# Designing a minibinder for a BLUF domain protein

The site on this BLUF domain-containing protein from Pleomorphomonadaceae posed a problem of mixed chemistry. Leucine and methionine side chains lay close to lysines, aspartates and glutamines, so a binder had to cover greasy surface without stranding the polar groups beside it.

Target sequence: MHQLIYFSRNTMSGDMLKGLKEILSVSQRNNQRDGVTGSLIFDKVWFLQILEGDIEAIQATYKRIEQDPRHCEATVITLRPLIQRQFPDWGMGGLLRSPDVQEIFLSHGIGGEMDPRKLHAATVGDLALDLKAFEQRKRSDTRKAS

Starting design, a 72-residue minibinder: QNRPRLSLSFNFKTGDLLVTFYKTNPDGGPIEIEFIWDINTDDIDYDPEEFGTSDPEELLKKFDKAFEEQFQ

Backbone model:
Amino acid sequence: MHQLIYFSRNTMSGDMLKGLKEILSVSQRNNQRDGVTGSLIFDKVWFLQILEGDIEAIQATYKRIEQDPRHCEATVITLRPLIQRQFPDWGMGGLLRSPDVQEIFLSHGIGGEMDPRKLHAATVGDLALDLKAFEQRKRSDTRKAS
Amino acid sequence: QNRPRLSLSFNFKTGDLLVTFYKTNPDGGPIEIEFIWDINTDDIDYDPEEFGTSDPEELLKKFDKAFEEQFQ
Repeated sequence: MHQLIYFSRNTMSGDMLKGLKEILSVSQRNNQRDGVTGSLIFDKVWFLQILEGDIEAIQATYKRIEQDPRHCEATVITLRPLIQRQFPDWGMGGLLRSPDVQEIFLSHGIGGEMDPRKLHAATVGDLALDLKAFEQRKRSDTRKAS
Repeated sequence: QNRPRLSLSFNFKTGDLLVTFYKTNPDGGPIEIEFIWDINTDDIDYDPEEFGTSDPEELLKKFDKAFEEQFQ
């Protein structure tokens, strides 16, 4: 079991939701086919992605990702052994910096533009976990109203 | 000032992409409206009166506009 963290520069110039939908479709297929899970963080300029799974599956997935024209300059931050998946259910977080999401980014020292070339792998992992927790809390608010 | 806020939520098992816009309703009701894009069937489920359109392509344009305004 390994974890790959990488970043890339967004090259989409229109049809943003369609592009994101297609990225999510590919991610769903990769999980179903190869057992690859993880998280995607998107902050207009940069994609920041975490992939978890067997090393051969991650490498095959990353090779396909490198060829996707919706981004460029894919750069690995880390590839490490992992005892247990941190993102066993595929997640998406940090897409837009609404006020609530901006507070999460600030808690990790990211006030302005996110520059993933300056982020530690641990910071990326912790940010992704906090964004996942925020999304889960938002969904559970409906239960409180019932 | 009405700040555009967006969220995306993806259900990996069902393929439902939930898109939420946070707005102030004129009547003071809930401040959010949403639609669901089923990525497996390509169907979009939404309330045309809440969004002011019966054309699903206008939802995609509303998202793109709100997205760009967040990064002005």

All structures and outcomes described here were computed predictions, not laboratory measurements. Each round applied a set of swaps to the working design, meaning the best so far, and was compared with it. Residues belong to the binder unless identified as the target's.

## The helix and the sheet

When p.Trp37Phe and p.Asp64Tyr were introduced in round 1, the predicted complex was weaker. Trp37, in the third strand, had lain against target Leu17, Lys18 and Lys21, whereas phenylalanine reached only Lys21. Asp64, in the helix, had hydrogen-bonded to the target backbone from Asp15 to Leu17, despite the nearby negative charge of target Asp15. Tyrosine merely touched target Leu17, and the binder shifted. Losing those backbone bonds may have contributed.

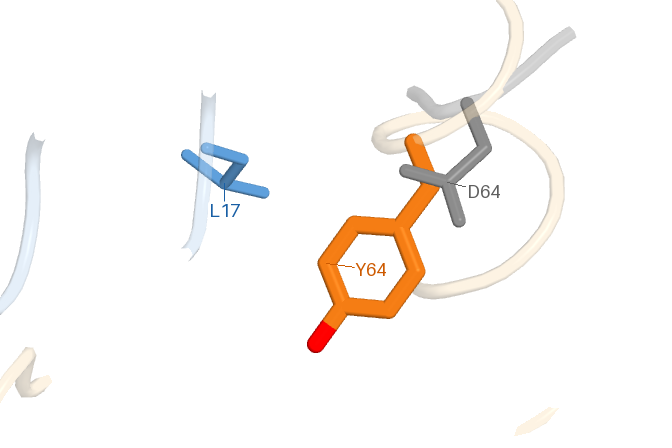
The p.Asp64Tyr swap near target Leu17, with the old binder laid onto the new pose, the old side chain gray, the new one orange and target residues blue. The close-ups each come from a single predicted structure, whose polar contacts are dashed; some don't hold up in repeat predictions, and the text doesn't count them.

The round 2 variant, with p.Leu6Tyr, p.Leu8Val and p.Thr14Asp, was predicted to bind less strongly. Leu6 and Leu8, in the first strand, had covered target Leu96 and Leu95 respectively. Tyr6 found no steady partner, Val8 moved over to target Leu96, and loop residue Asp14 made no lasting contact. In the shifted pose, Phe12 also lost its backbone hydrogen bond to target Gln28.

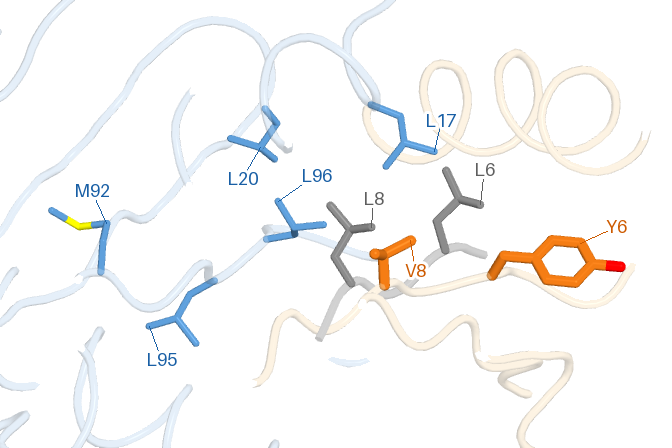
The p.Leu8Val and p.Leu6Tyr swaps near target Met92, Leu95 and Leu96.

Round 3 brought p.Leu8Asp, p.Tyr22Phe and p.Phe63Tyr, and predicted affinity worsened. The binder took a different pose, with neither Asp8 nor Phe22 steadily engaged. Phe63 had nestled among target Met16, Leu17 and Leu20, but tyrosine only grazed Leu17. A carboxylate and a hydroxyl are costly to bury without partners, which could explain their poor fit at positions 8 and 63.

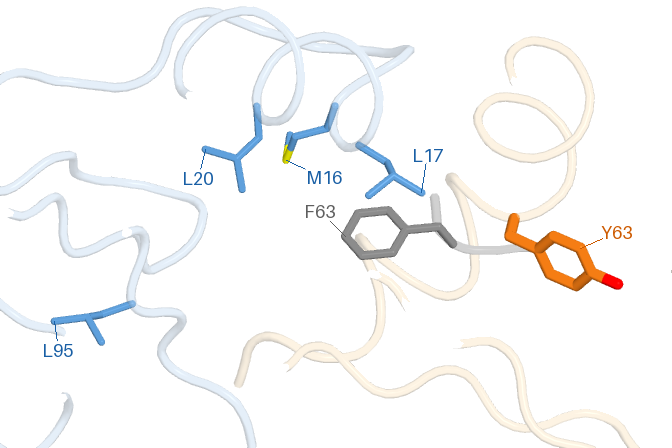
The p.Phe63Tyr swap beside target Met16, Leu17, Leu20 and Leu95.

In round 4, p.Lys13Leu and p.Glu57Arg rendered the binder far less potent at binding, as modelled. Position 13 only brushed target Gln28 before and after, and helix position 57 had no steady contact in either form. The pose shifted and Val19 and Phe35 left target Leu17, but the swapped residues' own contacts did not explain the loss.

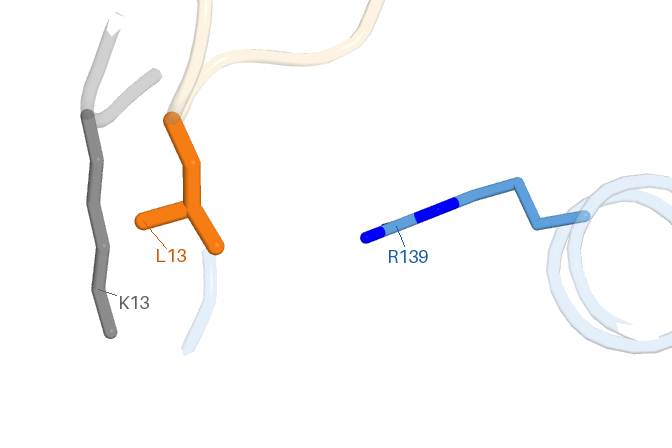
The p.Lys13Leu swap, shown with target Arg139.

With p.Ser7Asp and p.Phe71Tyr in round 5, the computed complex was weaker. Ser7 had been free of the target, while aspartate brought a like charge close to target Asp100. Phe71, late in the helix, had rested on target Lys44 and Leu96. Tyrosine kept Lys44 and hydrogen-bonded to the backbone of target Arg97, but left Leu96 as the binder shifted. Charge repulsion was one plausible cause.

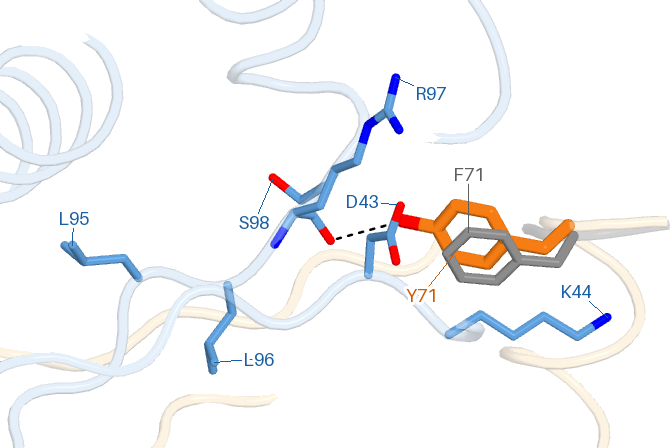
The p.Phe71Tyr swap near target Asp43, Lys44, Leu96 and Arg97.

## The amino terminus and the central contacts

The p.Arg3Lys and p.Arg5Trp variant of round 6 was expected to bind about as strongly as the working design. Position 3 stayed unengaged. Arg5 had scarcely reached target Pro99, whereas tryptophan spread across target Arg97, Ser98 and Pro99. Extra contact at this edge brought no evident benefit, and the swaps were not kept.

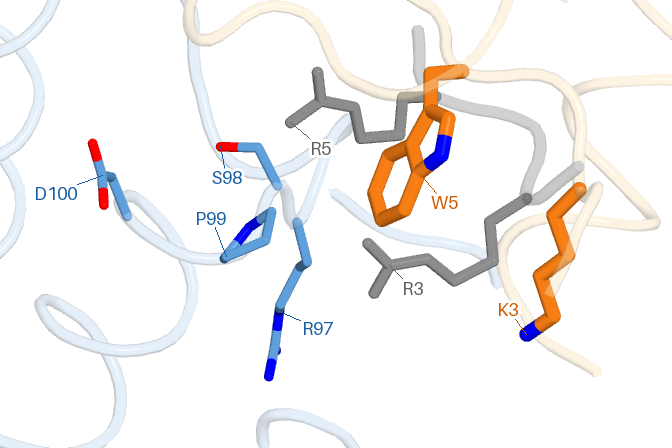
The p.Arg5Trp and p.Arg3Lys swaps near target Arg97, Ser98, Pro99 and Asp100.

Round 7 combined p.Leu8Tyr, p.Asp42Arg and p.Phe71Leu, and predicted affinity fell sharply. No reliable pose emerged, so only the old contacts could be read. Leu8 had met target Leu95, Phe71 had covered target Lys44 and Leu96, and Asp42, in the fourth strand, had formed a salt bridge with target Lys21. Arginine there would be expected to turn attraction into repulsion, although its share of the loss was unknown.

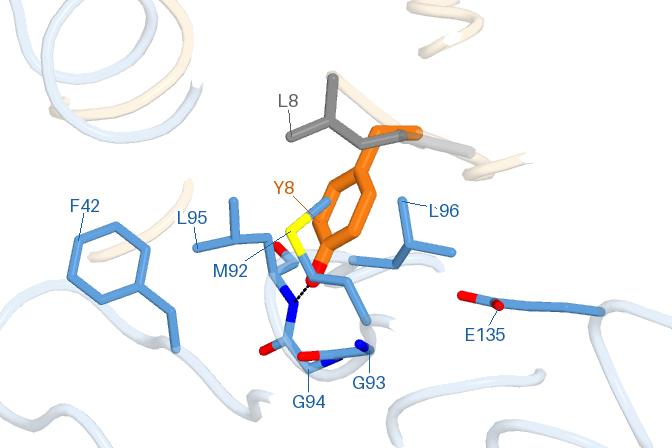
The p.Leu8Tyr swap, shown with target Phe42, Met92, Leu95 and Leu96.

In round 8, p.Trp37Ile and p.Phe71Tyr left the binder neither more nor less potent in the prediction. Isoleucine retained target Leu17 and Lys21 but gave up Lys18. Tyr71 kept target Lys44 and Leu96 and added a hydrogen bond to target Asp43, a natural partner for a hydroxyl. A small loss and a small gain may have cancelled, and the working design was unchanged.

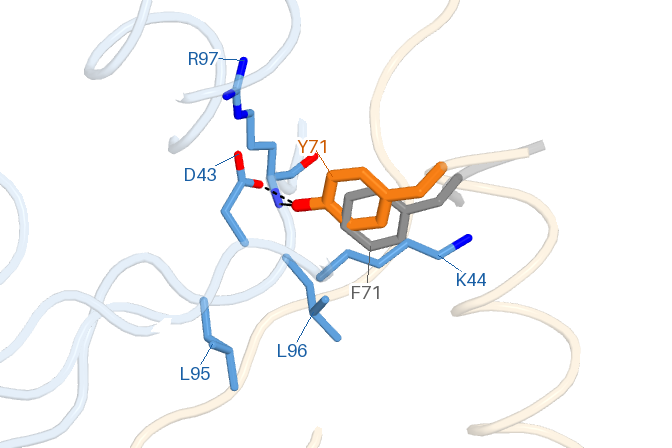
The p.Phe71Tyr swap beside target Asp43, Lys44 and Leu96.

When p.Ser9Trp, p.Ile39Leu and p.Asp64Met were introduced in round 9, the modelled complex was weaker. Ser9 had hardly met the target, but tryptophan contacted target Met92, Val101, Leu131, Phe134 and Glu135. Loop position 39 traded target Ser25 for Leu24, and Met64 lacked the backbone hydrogen bonds of aspartate. The binder shifted, and the broad new patch evidently failed to compensate for what was lost.

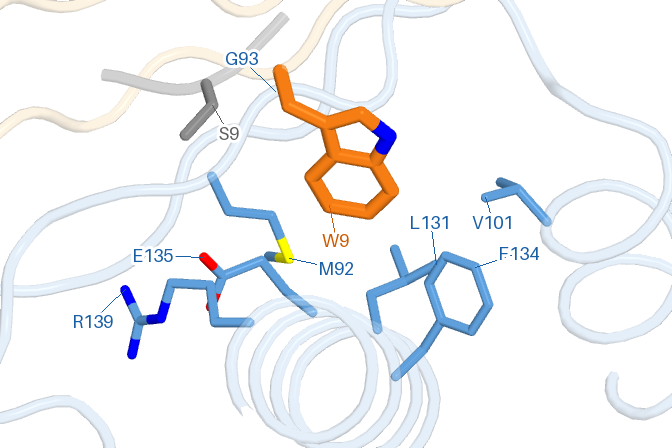
The p.Ser9Trp swap among target Met92, Val101, Leu131, Phe134 and Glu135.

The round 10 variant, carrying p.Leu60Tyr and p.Phe71Tyr, was predicted to bind far less strongly. Leu60, in the helix, had touched target Leu17, but tyrosine met Lys18 instead. Tyr71 bonded to the backbone of target Arg97 and left Leu96, while Phe10 lost target Leu24. Because Trp37 already lay against target Lys18, the two large rings may have competed for space.

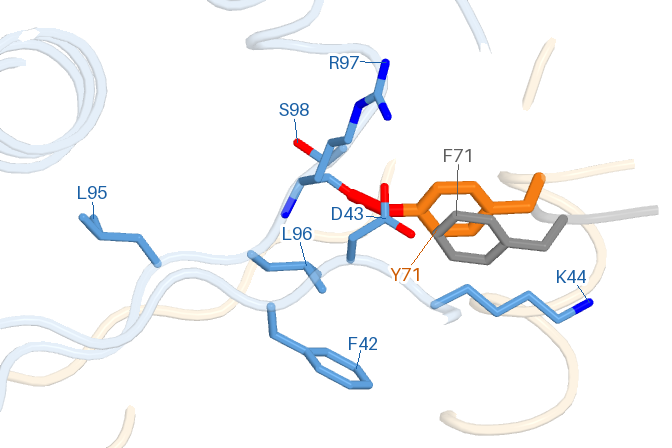
The p.Phe71Tyr swap near target Lys44, Leu96 and Arg97.

Round 11 introduced p.Phe12Gln, p.Asn40Ser and p.Asp64Trp, and computed affinity worsened greatly. The binder could not be placed with confidence. Loop residue Phe12 had contacted target Gln28, Asn31 and Trp90, Asn40 had skimmed target Gln28, and Asp64 had held the target backbone. With all three changed, no single swap could be blamed.

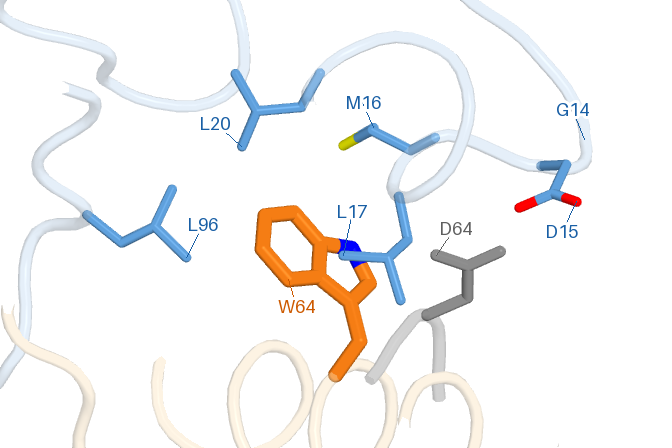
The p.Asp64Trp swap, shown with target Gly14, Asp15, Met16 and Leu17.

In round 12, p.Leu8Met, p.Trp37Ala and p.Phe71Tyr made the binder much less potent in the model, again without a dependable pose. Tyr71 had been tolerated in round 8, so suspicion fell on the other swaps. Alanine was probably too short to cover target Leu17 and Lys21, and methionine may have fitted target Leu95 less well than leucine.

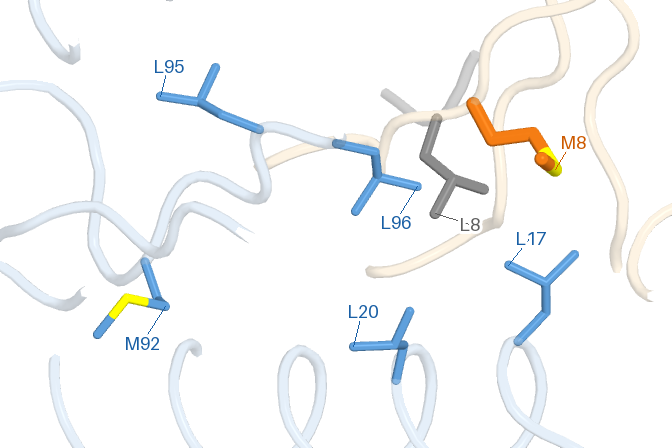
The p.Leu8Met swap, shown with target Leu20, Met92, Leu95 and Leu96.

Once p.Tyr22Asp and p.Asp64Trp were introduced in round 13, the predicted complex was far weaker. Tyr22, in the second strand, had only grazed target Lys138, and aspartate found no partner. Trp64 lay along target Gly14 to Leu17 without the former hydrogen bonds, while Val19 and Phe35 lost target Leu17. As in rounds 1 and 9, bulk seemed a poor substitute for a carboxylate that could accept backbone hydrogen bonds.

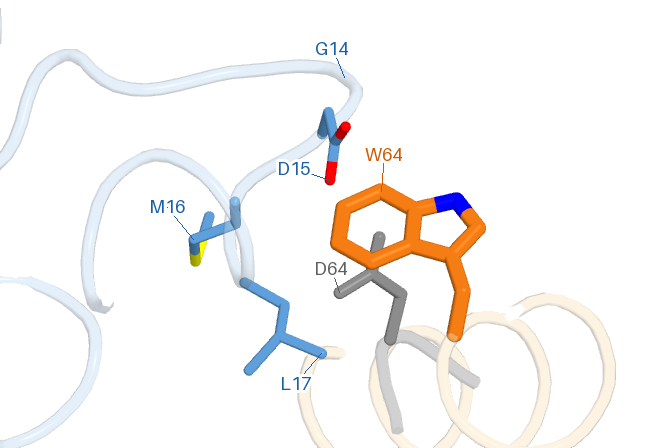
The p.Asp64Trp swap along target Gly14, Asp15, Met16 and Leu17.

The round 14 variant, with p.Ser9Gln, p.Tyr22Phe and p.Phe63Tyr, was expected to bind much less strongly. Gln9 reached target Lys138, Phe22 was unengaged, and Tyr63 again barely met target Leu17. The pose shifted, separating Leu6 from target Leu96. This echoed round 3, but both rounds changed positions 22 and 63 together, so their effects could not be separated.

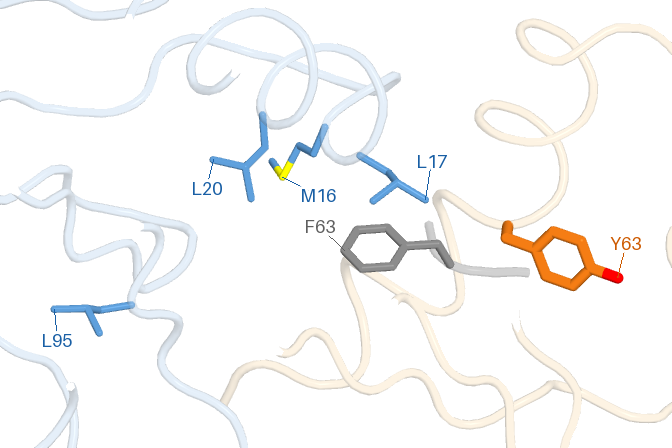
The p.Phe63Tyr swap near target Met16, Leu17 and Leu20.

Round 15 paired p.Leu6Arg with p.Glu68Asp, and predicted affinity dropped steeply, with no trustworthy pose. Arginine put a charge where leucine had covered target Leu96. Glu68, in the helix, had formed a salt bridge with target Lys44, which the shorter aspartate might not have reached.

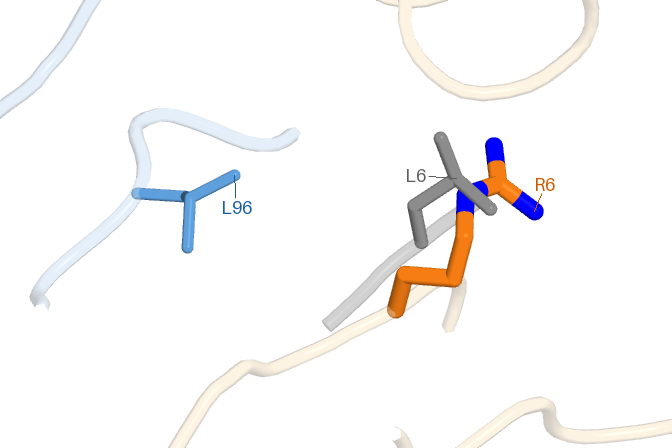
The p.Leu6Arg swap, shown with target Leu96.

## The loops and the helix face

In round 16, p.Phe12Gly and p.Asn40Pro rendered the binder far less potent as computed, and its placement was uncertain. Glycine removed the ring that had met target Gln28, Asn31 and Trp90. It also tends to loosen a backbone, whereas proline restricts one, so either swap could have distorted a loop facing target Gln28.

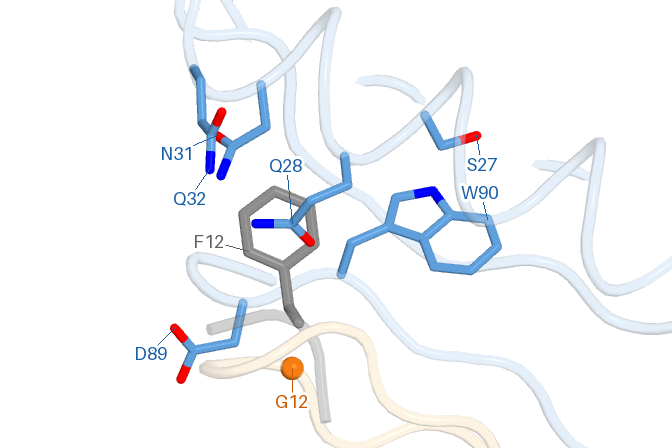
The p.Phe12Gly swap, shown with target Gln28, Asn31, Gln32 and Trp90.

When p.Phe12Gln and p.Ile39Val were introduced in round 17, the predicted complex was tighter. Gln12 kept the backbone hydrogen bond to target Gln28 and added one to Gln32, while the smaller Val39 still contacted target Lys21 and Ser25. A polar residue plausibly suited this amide-rich surface. However, Gln12 had fared badly with other partners in round 11, and neither swap was tested alone. Both entered the working design.

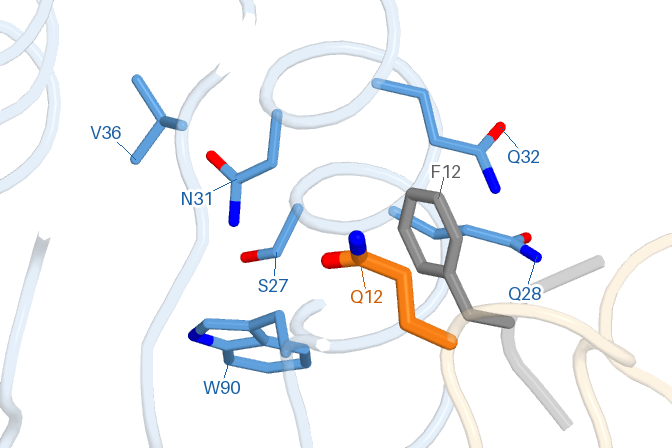
The p.Phe12Gln swap beside target Gln28, Asn31, Gln32 and Trp90.

The round 18 variant, adding p.Trp37Ile, p.Leu60Tyr and p.Phe71Tyr, was predicted to bind more strongly. Ile37 held target Leu17 and Lys21. Tyr60 kept target Leu17, covered the Lys18 that tryptophan had vacated, and hydrogen-bonded to Lys21. Tyr71 bonded to target Asp43 while retaining Lys44 and Leu96. Comparison with rounds 8 and 10 suggested that shrinking position 37 made room for Tyr60, although the round 17 swaps were now present too. All three were carried forward.

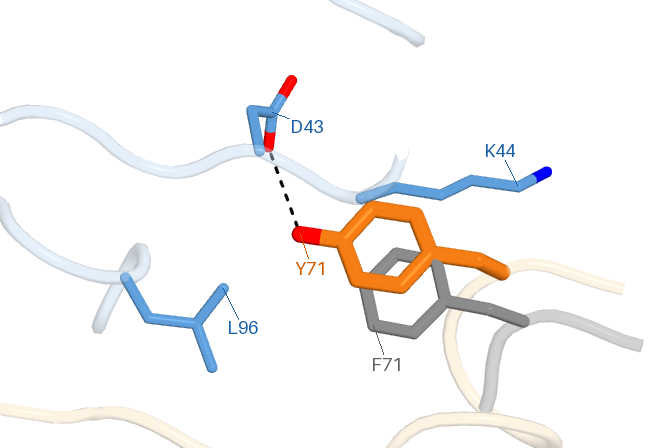
The p.Phe71Tyr swap against target Asp43, Lys44 and Leu96.

Round 19 brought p.Lys13Gln, p.Tyr22Asp and p.Tyr71Val, and modelled affinity worsened. In the working design, Lys13 now formed a salt bridge with target Asp89, and Tyr22 rested on target Ser98 and Pro99. The swaps removed both interactions. Val71 touched only target Lys44, losing Leu96 and the hydrogen bond to Asp43. Any of these losses could have mattered.

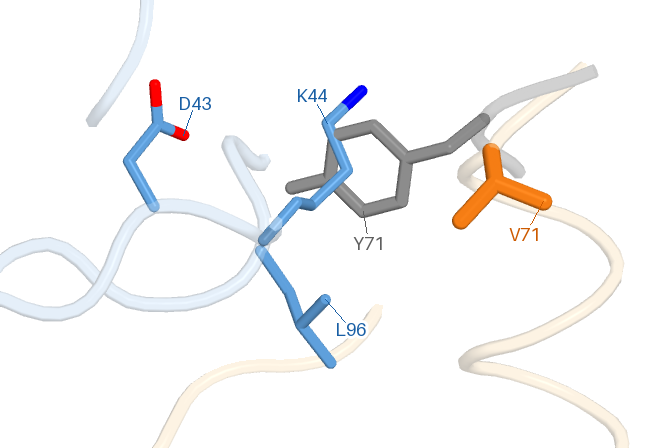
The p.Tyr71Val swap near target Asp43, Lys44 and Leu96.

## The whole interface

The best design overall came from round 18 and carried p.Phe12Gln, p.Trp37Ile, p.Ile39Val, p.Leu60Tyr and p.Phe71Tyr. It was predicted to bind far better than the starting design, with a confidently modelled interface.

Final design: QNRPRLSLSFNQKTGDLLVTFYKTNPDGGPIEIEFIIDVNTDDIDYDPEEFGTSDPEELYKKFDKAFEEQYQ

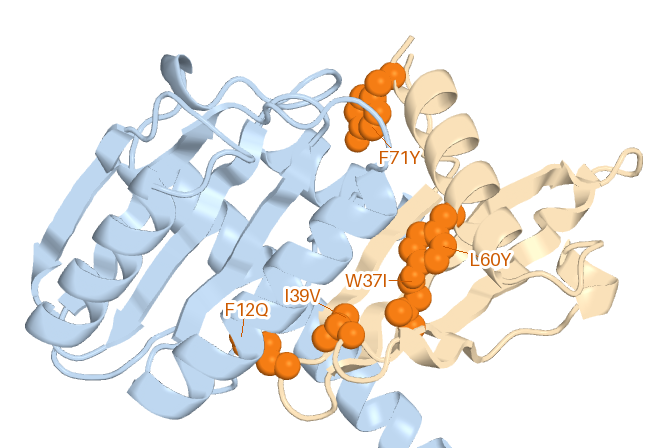
The final complex, with the target pale blue, the binder pale orange and the side chains that differ from the start as orange spheres.

The predictions favored a hydrophobic center, with Leu6 and Leu8 on target Leu95 and Leu96, Phe10 on target Leu24 and Met92, and Phe63 and Phe67 around target Met16. Around it they favored matched polar groups: Asp64 on the backbone of target Met16 and Leu17, Asp42 opposite target Lys21, Lys13 opposite target Asp89, and Tyr71 bonded to target Asp43. Gln12 with Val39 suited the surface from target Lys21 to Gln32, and Tyr60 was favored when accompanied by the compact Ile37.

Although swaps were never tested singly, the predictions argued against charges at positions 6 and 8, a hydroxyl at 63, bulky replacements for Asp64, like charges facing each other, and very small residues at 12 and 37. Added surface from tryptophan at 5 or 9 brought no predicted gain. The favored designs kept the hydrophobic center covered and added hydrogen bonds along its rim.